Q: The target is chorismate mutase from Bacteroidota: MKIKHIALTVLAILGLGFCRSYAQTTAPDNTLAINRQKIDSLDKMLIQVLGERERVVKEIGIYKAKNNIPSLQAARFQQVLNKGIEAGKKEGLSAEFVTDLLNAIHKESLRIEDSLKVK

The starting antibody Fv is: VH: EVQLVESGGGVVQPGGSLRLSCVASGFTSRYSYDNWVRQAPGKGLEWVAFVLYETGSKYYAESVRGRFTISRDDSKNTVFLQMDSLRPEDTAIYYCAKLPQILEGGRVGFVIEHWGQGTLVTVSS VL: QSALTQPASVSGSPGQSITISCTGTSSEVEDVDFVSWYRQHPGEAPKAIIFDNSRRASGISNRFSGSKFGNTASLTISGLQAEDEADYYCAAFTDSGKYLFGGGTKVTVL

The predicted pose of the binder on its target:
Amino acid sequence: MKIKHIALTVLAILGLGFCRSYAQTTAPDNTLAINRQKIDSLDKMLIQVLGERERVVKEIGIYKAKNNIPSLQAARFQQVLNKGIEAGKKEGLSAEFVTDLLNAIHKESLRIEDSLKVK
Amino acid sequence: EVQLVESGGGVVQPGGSLRLSCVASGFTSRYSYDNWVRQAPGKGLEWVAFVLYETGSKYYAESVRGRFTISRDDSKNTVFLQMDSLRPEDTAIYYCAKLPQILEGGRVGFVIEHWGQGTLVTVSS
Amino acid sequence: QSALTQPASVSGSPGQSITISCTGTSSEVEDVDFVSWYRQHPGEAPKAIIFDNSRRASGISNRFSGSKFGNTASLTISGLQAEDEADYYCAAFTDSGKYLFGGGTKVTVL
Repeated sequence: MKIKHIALTVLAILGLGFCRSYAQTTAPDNTLAINRQKIDSLDKMLIQVLGERERVVKEIGIYKAKNNIPSLQAARFQQVLNKGIEAGKKEGLSAEFVTDLLNAIHKESLRIEDSLKVK
Repeated sequence: EVQLVESGGGVVQPGGSLRLSCVASGFTSRYSYDNWVRQAPGKGLEWVAFVLYETGSKYYAESVRGRFTISRDDSKNTVFLQMDSLRPEDTAIYYCAKLPQILEGGRVGFVIEHWGQGTLVTVSS
Repeated sequence: QSALTQPASVSGSPGQSITISCTGTSSEVEDVDFVSWYRQHPGEAPKAIIFDNSRRASGISNRFSGSKFGNTASLTISGLQAEDEADYYCAAFTDSGKYLFGGGTKVTVL
């Protein structure tokens, strides 16, 4: 009788030890989840800024179409690229990455501006 | 070493057609304005057309608009110039030239560092 | 028909300095950046000498210098030598998206 109660008490104490270990396990380092939420927020801001940028591009495109100005302004884009590469260095971004990014944006900008022209 | 080799020049009658090719080797930048530039005998350089690699956007000199078509085959690193309705004033040496957005070695700069040797087009009866 | 105007010729004696101008002849080339200069010896393809208004191309002597003020770019060759006898072209993009060459300048070394 007493040994059976002691065994049950010992299992209950071990069970509390497992709960403590389980509770410590259930309060894990949430570093990955927290940083993924930060990235999701930054990605939302990035898309919003790009959207605003391309709305400004559309306004420029309306002006260009009205005045028979071609969509591509190569010297202006090269200035944007050079400034972006210099700013990217300060952010730890490679010149190759910034070049890829700005060319992708420029491709969308040209698509928008070309869509405004009567062919 | 970067090399640009033009081909497809020749003698053709007015109203005829020619297709020029430019094969690039040793060039690693994928962002460039691929150009054709011509030089009539005893005359200066005249820009003809370019295509921007990333967008495929094409621009032409007014003197060739509607008659010439620039294109690329990226799988072969080749630029083409289709020349239709040729005129005697199209007689020239035709150069291909690459205007990269980024120079070799990742250096900032905006210049044609590499020219082909040219291919002669003669439009004559 | 070029929107970039160059003198047809410039001459100088060995050891002198000469300057070649390149001027936008329409408002569409005013204040353009990225002016380039190309040298062409007879029977050869052009070779870049100056780019981005004032930077020397690889392997180009420091006798060559470029500058830009307003709609006028300049190429200066100091210490003129016989091998500098060639045709020289400026080039730039226009506000209309075209790439233009100047009419060219023949440099004669006397």

A: All structures and binding effects described here are predicted by computation, not measured in a laboratory.

Q: Numbering sequentially along each chain, what does heavy-chain Glu104→Leu do in the first round?

A: It gives a predicted loss, so the starting design remains the running best. This CDR-H3 glutamate has no steady contact with the target, yet with leucine the complex cannot be modelled reliably. The contacts do not explain why.

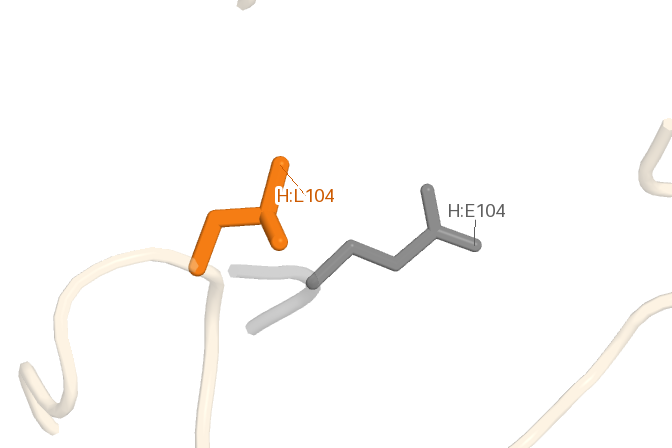
Heavy-chain Glu104→Leu, with no target residue near enough to draw; close-ups show old side chains in gray, new ones in orange and target residues in blue. In every panel, a dashed line is a polar contact in that particular model; only those that persist from model to model count as bonds in the text.

Q: What about heavy-chain Tyr59→Phe together with light-chain Phe34→Ile?

A: The pair is predicted to be harmful and is dropped. Tyr59 in CDR-H2 rests against target Pro70 and Leu72, while Phe34 in CDR-L1 covers target Ala75, Gln78 and Gln79. Removing a hydroxyl from one and the ring from the other leaves the pose uncertain, and either could be responsible.

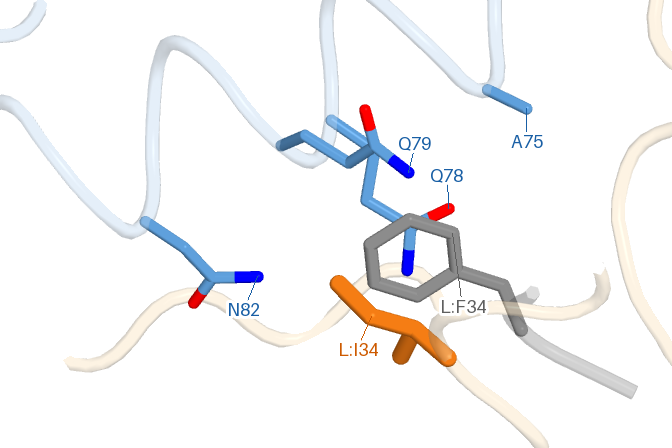
Light-chain Phe34→Ile with target Ala75, Gln78, Gln79 and Asn82.

Q: How does light-chain Gly97→Ala fare?

A: It brings a predicted gain and becomes the running best. The glycine in CDR-L3 only grazes target Leu72, whereas alanine nestles against both Pro70 and Leu72. Its methyl group probably fills a small gap beside these nonpolar loop residues.

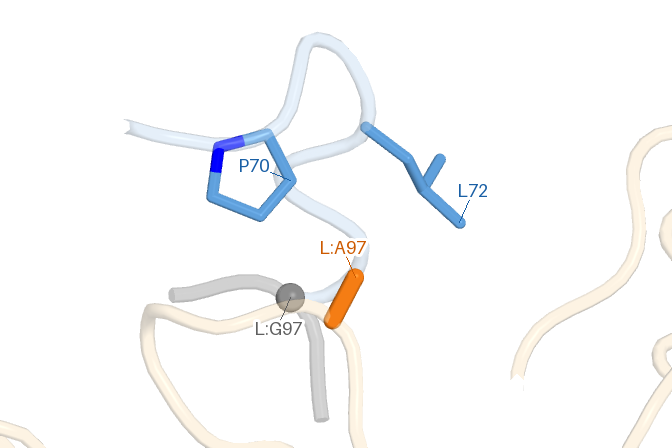
Light-chain Gly97→Ala with target Pro70 and Leu72.

Q: And heavy-chain Tyr31→Ile?

A: The predicted effect is strongly negative, and tyrosine stays. From CDR-H1 it lies along target Thr99, Asp100 and Asn103, hydrogen-bonding to Asp100. With isoleucine no dependable pose emerges, plausibly because it offers this polar stretch of helix neither a flat ring nor a hydrogen-bond donor.

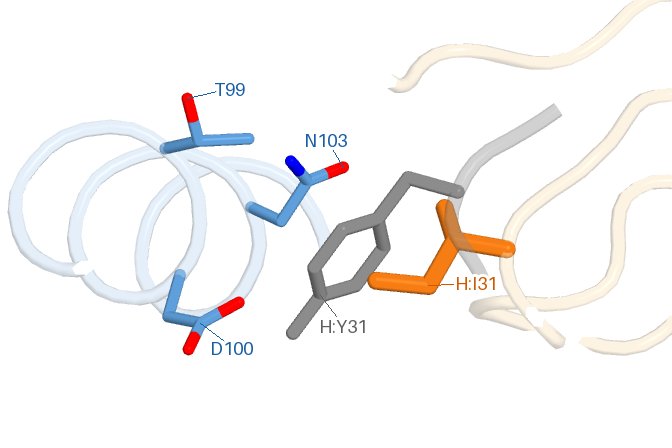
Heavy-chain Tyr31→Ile with target Thr99, Asp100 and Asn103.

Q: What happens with heavy-chain Gly106→Pro?

A: The variant is a far poorer predicted binder and is set aside. Gly106 in CDR-H3 just brushes target Ala95, and with proline the antibody's placement becomes uncertain. So faint a contact explains little, but proline's ring may restrict a backbone shape the loop needs.

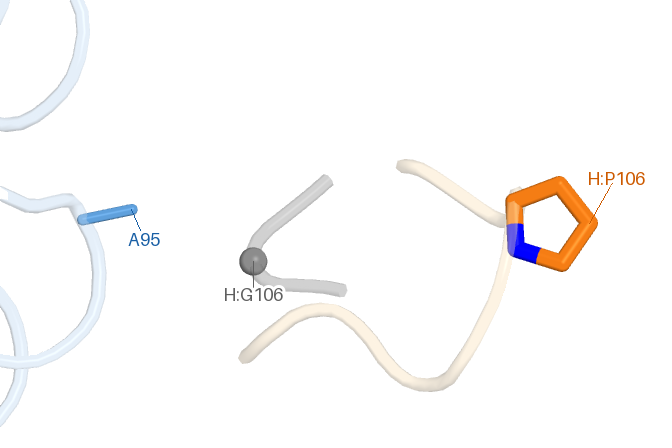
Heavy-chain Gly106→Pro near target Ala95, with the variant laid onto the earlier design's pose.

Q: What about heavy-chain Gly106→Tyr at the same position?

A: This also gives a large predicted loss, so glycine is retained. The light touch on target Ala95 again gives way to an unreliable pose. A bulky aromatic side chain may be hard to accommodate at this point in the loop.

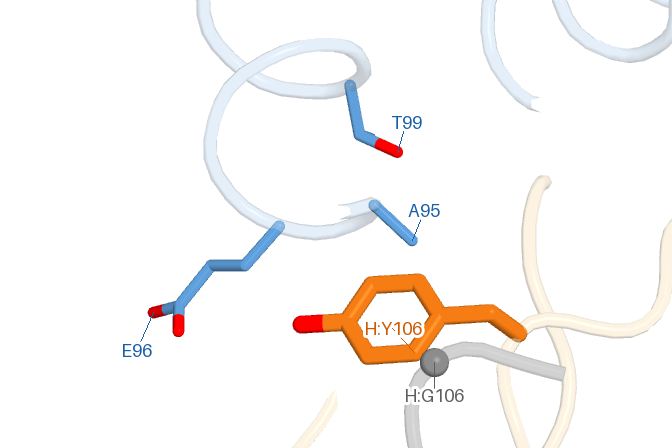
Heavy-chain Gly106→Tyr with target Ala95, Glu96 and Thr99.

Q: This round combines heavy-chain Val108→Met and Phe110→Trp. What is the result?

A: The predicted effect is negative, and neither is kept. Both sit in CDR-H3. Valine contacts target Asn82 and Ile85, but methionine keeps only Asn82. Phenylalanine meets target Gln78, and tryptophan extends that to Phe77 and Leu81.

Some contacts appear elsewhere, including a hydrogen bond from heavy-chain Glu54 to target His106. Others vanish, including the backbone hydrogen bond between heavy-chain Gln101 and target Gln78. The larger side chains may shift the fit, though their effects cannot be separated.

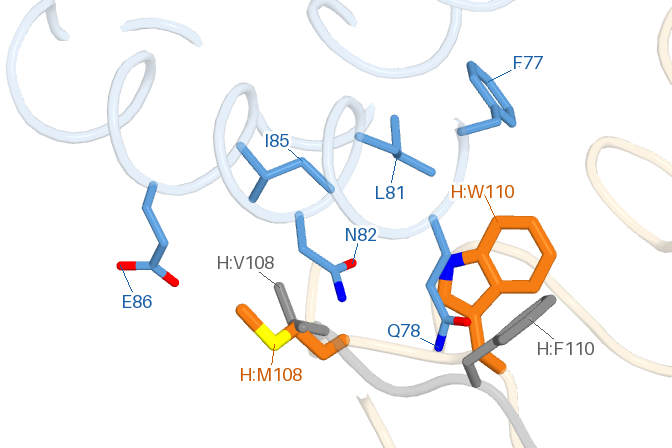
Heavy-chain Val108→Met and Phe110→Trp with target Phe77, Gln78, Leu81, Asn82, Ile85 and Glu86.

Q: How does light-chain Phe34→Trp do?

A: It makes a poorer predicted binder, leaving the running best unchanged. Tryptophan preserves the contacts with target Ala75 and Gln78, trades Gln79 for Asn82, and hydrogen-bonds to the backbone of Ala75. The heavy chain picks up contacts too, so the loss has no obvious explanation. Phenylalanine may simply fit this helix surface more closely.

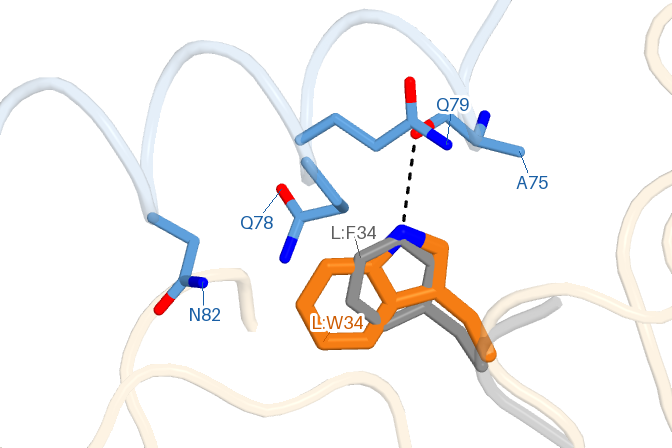
Light-chain Phe34→Trp with target Ala75, Gln78, Gln79 and Asn82.

Q: What comes of heavy-chain Glu54→Lys?

A: The charge reversal is predicted to be harmful and is discarded. Glu54 in CDR-H2 lies against target Asn103, while the lysine variant has no trustworthy pose. Target Lys107 is one helical turn from Asn103, so repulsion between positive charges is a possible cause.

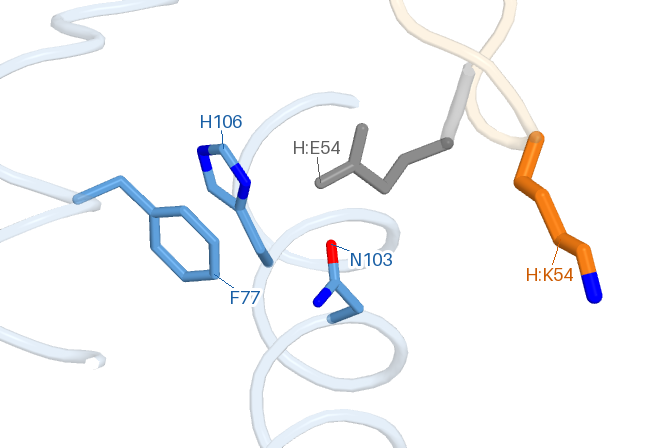
Heavy-chain Glu54→Lys with target Phe77, Asn103 and His106.

Q: And heavy-chain Phe110→Asn?

A: That is a predicted loss, so phenylalanine stays. Its ring rests against target Gln78, and with asparagine the binding arrangement is unclear. A small amide probably cannot replace the broad surface that the ring presents to the helix.

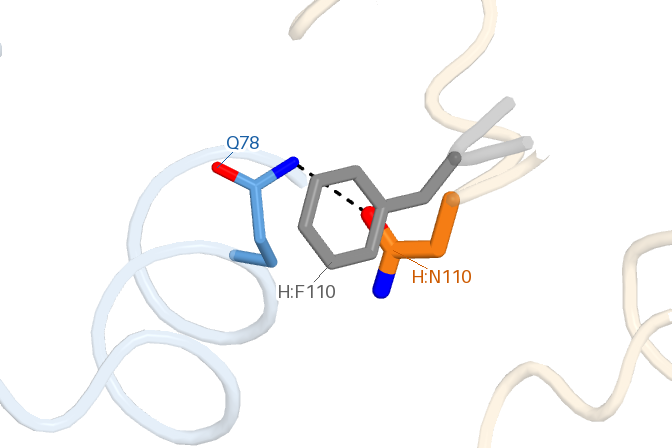
Heavy-chain Phe110→Asn with target Gln78.

Q: What if heavy-chain Tyr33→Trp is paired with light-chain Phe34→Tyr?

A: Together they are predicted to be harmful, and both are dropped. In CDR-H1, tryptophan adds target Leu72 to the tyrosine's contact with Ala74. In the light chain, the new tyrosine holds target Gln78 and Gln79 but loses Ala75.

Heavy-chain Glu54 and Val108 also part from target Asn103 and Asn82, respectively, and the backbone hydrogen bond between heavy-chain Gln101 and target Gln78 disappears. Extra bulk may unsettle the wider interface, but neither substitution can be singled out.

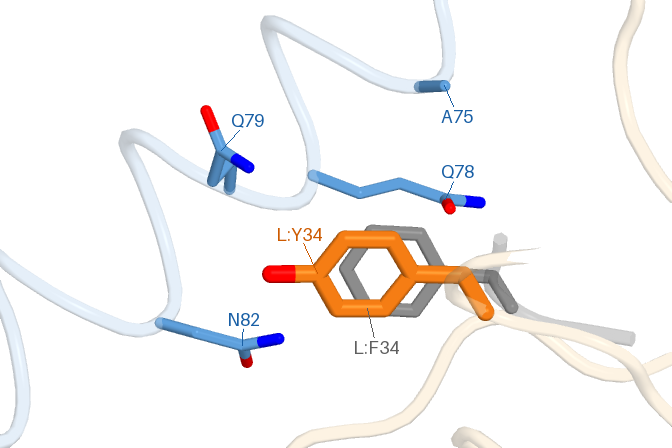
Light-chain Phe34→Tyr with target Ala75, Gln78, Gln79 and Asn82.

Q: What does light-chain Ser96→Gly do?

A: It yields a better predicted binder, the new running best. Serine in CDR-L3 only skims target Pro70, whereas glycine makes a backbone-to-backbone hydrogen bond with target Ala74. Heavy-chain Glu54 also gains a hydrogen bond to target His106. Removing the side chain probably lets the loop bend or approach closely enough for the backbones to pair.

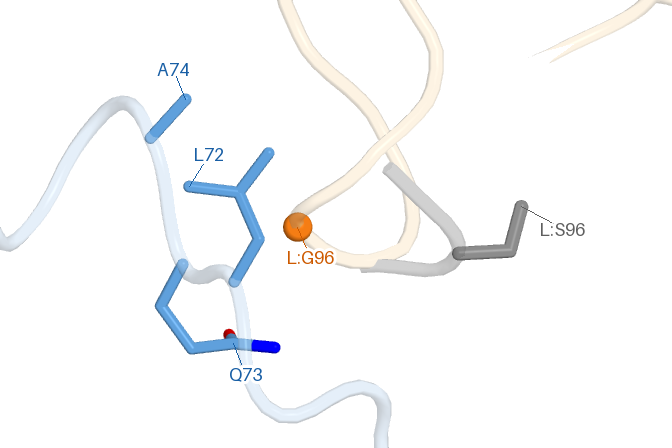
Light-chain Ser96→Gly with target Leu72, Gln73 and Ala74, with the old binder laid onto the new pose.

Q: How does heavy-chain Tyr31→Asp turn out?

A: The predicted loss is large, and tyrosine is kept. Its contacts with target Thr99, Asp100 and Asn103 give way to an uncertain pose. Like isoleucine, aspartate lacks the ring and the hydroxyl that bonds to Asp100, which may explain both results. It could also repel that acidic residue.

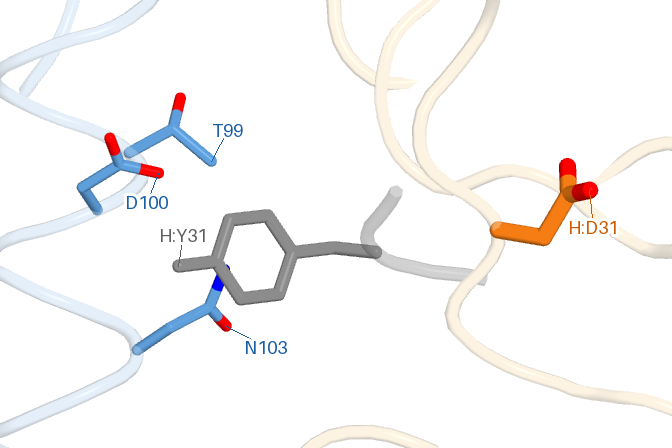
Heavy-chain Tyr31→Asp with target Thr99, Asp100 and Asn103.

Q: What about heavy-chain Pro100→Val?

A: The predicted effect is positive, and valine joins the running best. Neither residue makes steady contact with the target, so the benefit is probably indirect, perhaps through a change in the shape of CDR-H3.

Heavy-chain Ser57 gains a hydrogen bond to target Asp114, heavy-chain Leu103 reaches target Ala95, and heavy-chain Tyr33 moves from target Ala74 to Leu72. In exchange, heavy-chain Arg30 loses its salt bridge with target Asp100, and heavy-chain Tyr31 leaves target Thr99.

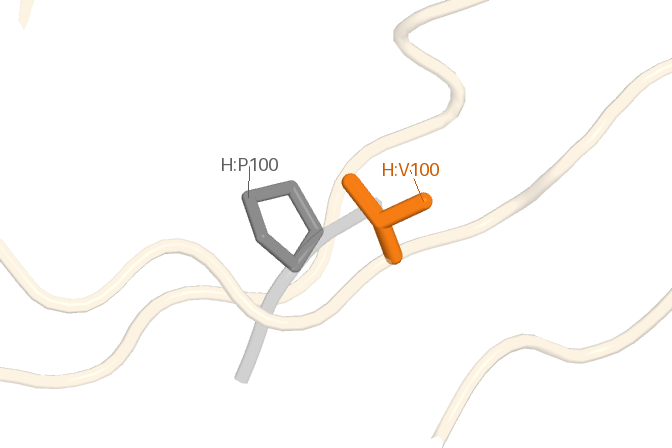
Heavy-chain Pro100→Val, with no target residue near enough to draw.

Q: What follows from light-chain Asp31→Glu and Asp33→Glu together?

A: They give a predicted gain, and both are carried forward. Each lengthens a CDR-L1 side chain without changing its charge. Position 31 has no steady target contact before or after. At position 33, aspartate scarcely reaches target Gln79, while glutamate lies against it and forms a hydrogen bond. That extra reach is a plausible explanation, although neither substitution is tested alone.

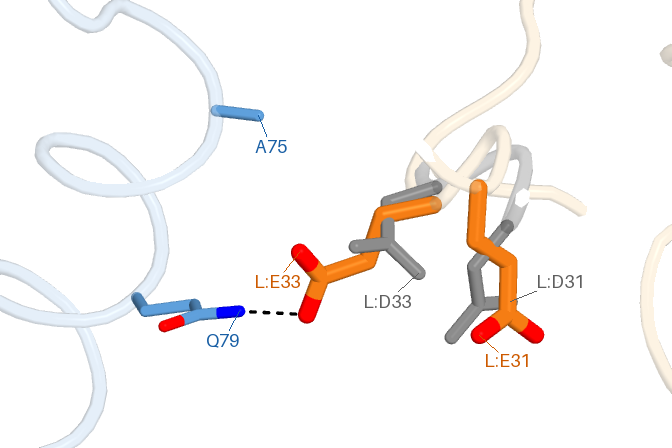
Light-chain Asp31→Glu and Asp33→Glu with target Ala75 and Gln79.

Q: And light-chain Ala97→Leu?

A: It is predicted to be very harmful, so alanine stays. Leucine gives up the contacts with target Pro70 and Leu72 and only grazes Gln73. The backbone hydrogen bond from light-chain Gly96 to target Ala74 is lost, as is the contact between heavy-chain Glu54 and target Lys107, although heavy-chain Arg30 regains its salt bridge. With alanine favored over both glycine and leucine, the space seems to suit about one methyl group.

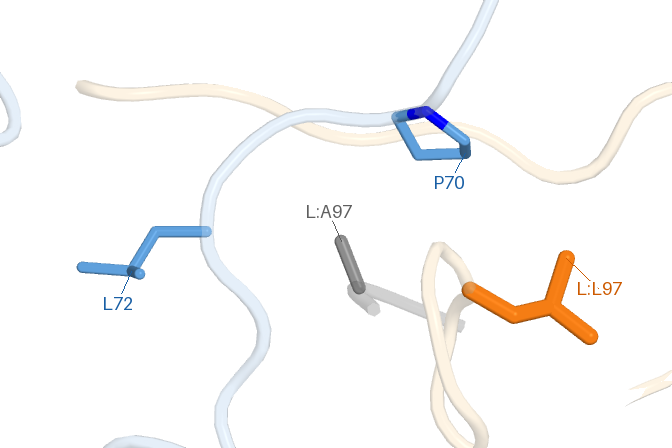
Light-chain Ala97→Leu with target Pro70 and Leu72.

Q: What is the effect of heavy-chain Gly56→Ser with Gly106→Asp?

A: The pair is predicted to be harmless but brings no clear gain, so the running best stands. Position 56 in CDR-H2 has no steady target contact either way. Gly106, now just brushing target Ile85, becomes an aspartate that forms a salt bridge with target Lys89. The cost of shedding water or losing flexibility may offset that bridge. In this setting, at least, position 106 can accept something other than glycine.

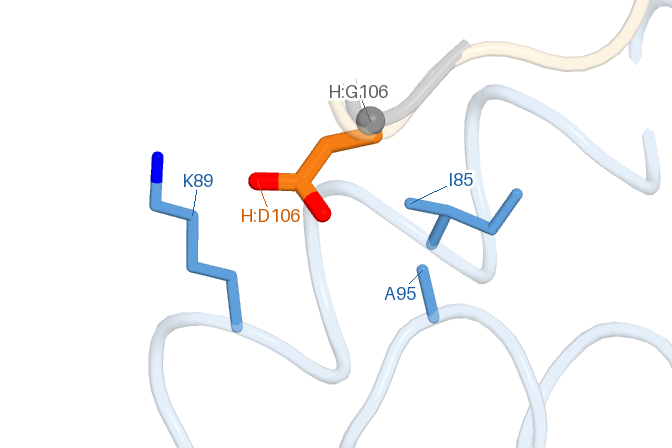
Heavy-chain Gly106→Asp with target Ile85, Lys89 and Ala95.

Q: Which design is best overall?

A: The one carrying heavy-chain Pro100→Val and light-chain Asp31→Glu, Asp33→Glu, Ser96→Gly and Gly97→Ala. It is a far better predicted binder than the starting design, and its interface is modelled with confidence.

Its sequence is: VH: EVQLVESGGGVVQPGGSLRLSCVASGFTSRYSYDNWVRQAPGKGLEWVAFVLYETGSKYYAESVRGRFTISRDDSKNTVFLQMDSLRPEDTAIYYCAKLVQILEGGRVGFVIEHWGQGTLVTVSS VL: QSALTQPASVSGSPGQSITISCTGTSSEVEEVEFVSWYRQHPGEAPKAIIFDNSRRASGISNRFSGSKFGNTASLTISGLQAEDEADYYCAAFTDGAKYLFGGGTKVTVL

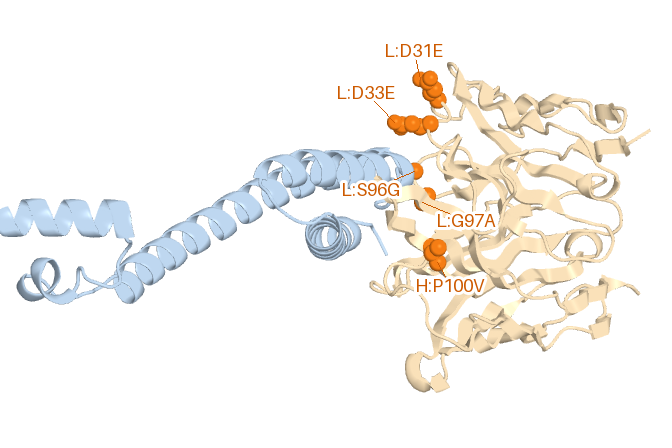
The whole final complex, with the target in pale blue, the binder in pale orange and side chains that differ from the start as orange spheres.

Q: What does this target want from a binder?

A: Around target Pro70, Leu72 and Ala74, the predictions favor small CDR-L3 residues: light-chain Gly96 for backbone pairing and Ala97 for a snug nonpolar fit. Heavy-chain Tyr33, Phe50 and Tyr59 and light-chain Phe93 surround this patch with aromatic rings.

Along the target helix from Ala75 to Ile85, they favor phenylalanine at light-chain 34 and heavy-chain 110, with compact heavy-chain Val108 against target Leu81 and Ile85. Light-chain Glu33 and Asp52 supply hydrogen bonds to target Gln79 and Gln78, respectively.

From target Asp100 to Asp114, the favored design relies on the heavy chain. Tyr31 offers its ring and hydroxyl to Asp100, Gln101 hydrogen-bonds to Asn103, acidic Glu54 meets Lys107, and Ser57 bonds to Asp114. Without steady target contact, heavy-chain Val100 and Glu104 are still preferred over proline and leucine, respectively.

The predictions argue against removing the rings of heavy-chain Tyr31 or Phe110, enlarging light-chain Phe34 or Ala97, and placing lysine at heavy-chain 54 or proline or tyrosine at heavy-chain 106. They favor a close fit over extra bulk, since an added contact does not always bring a predicted gain.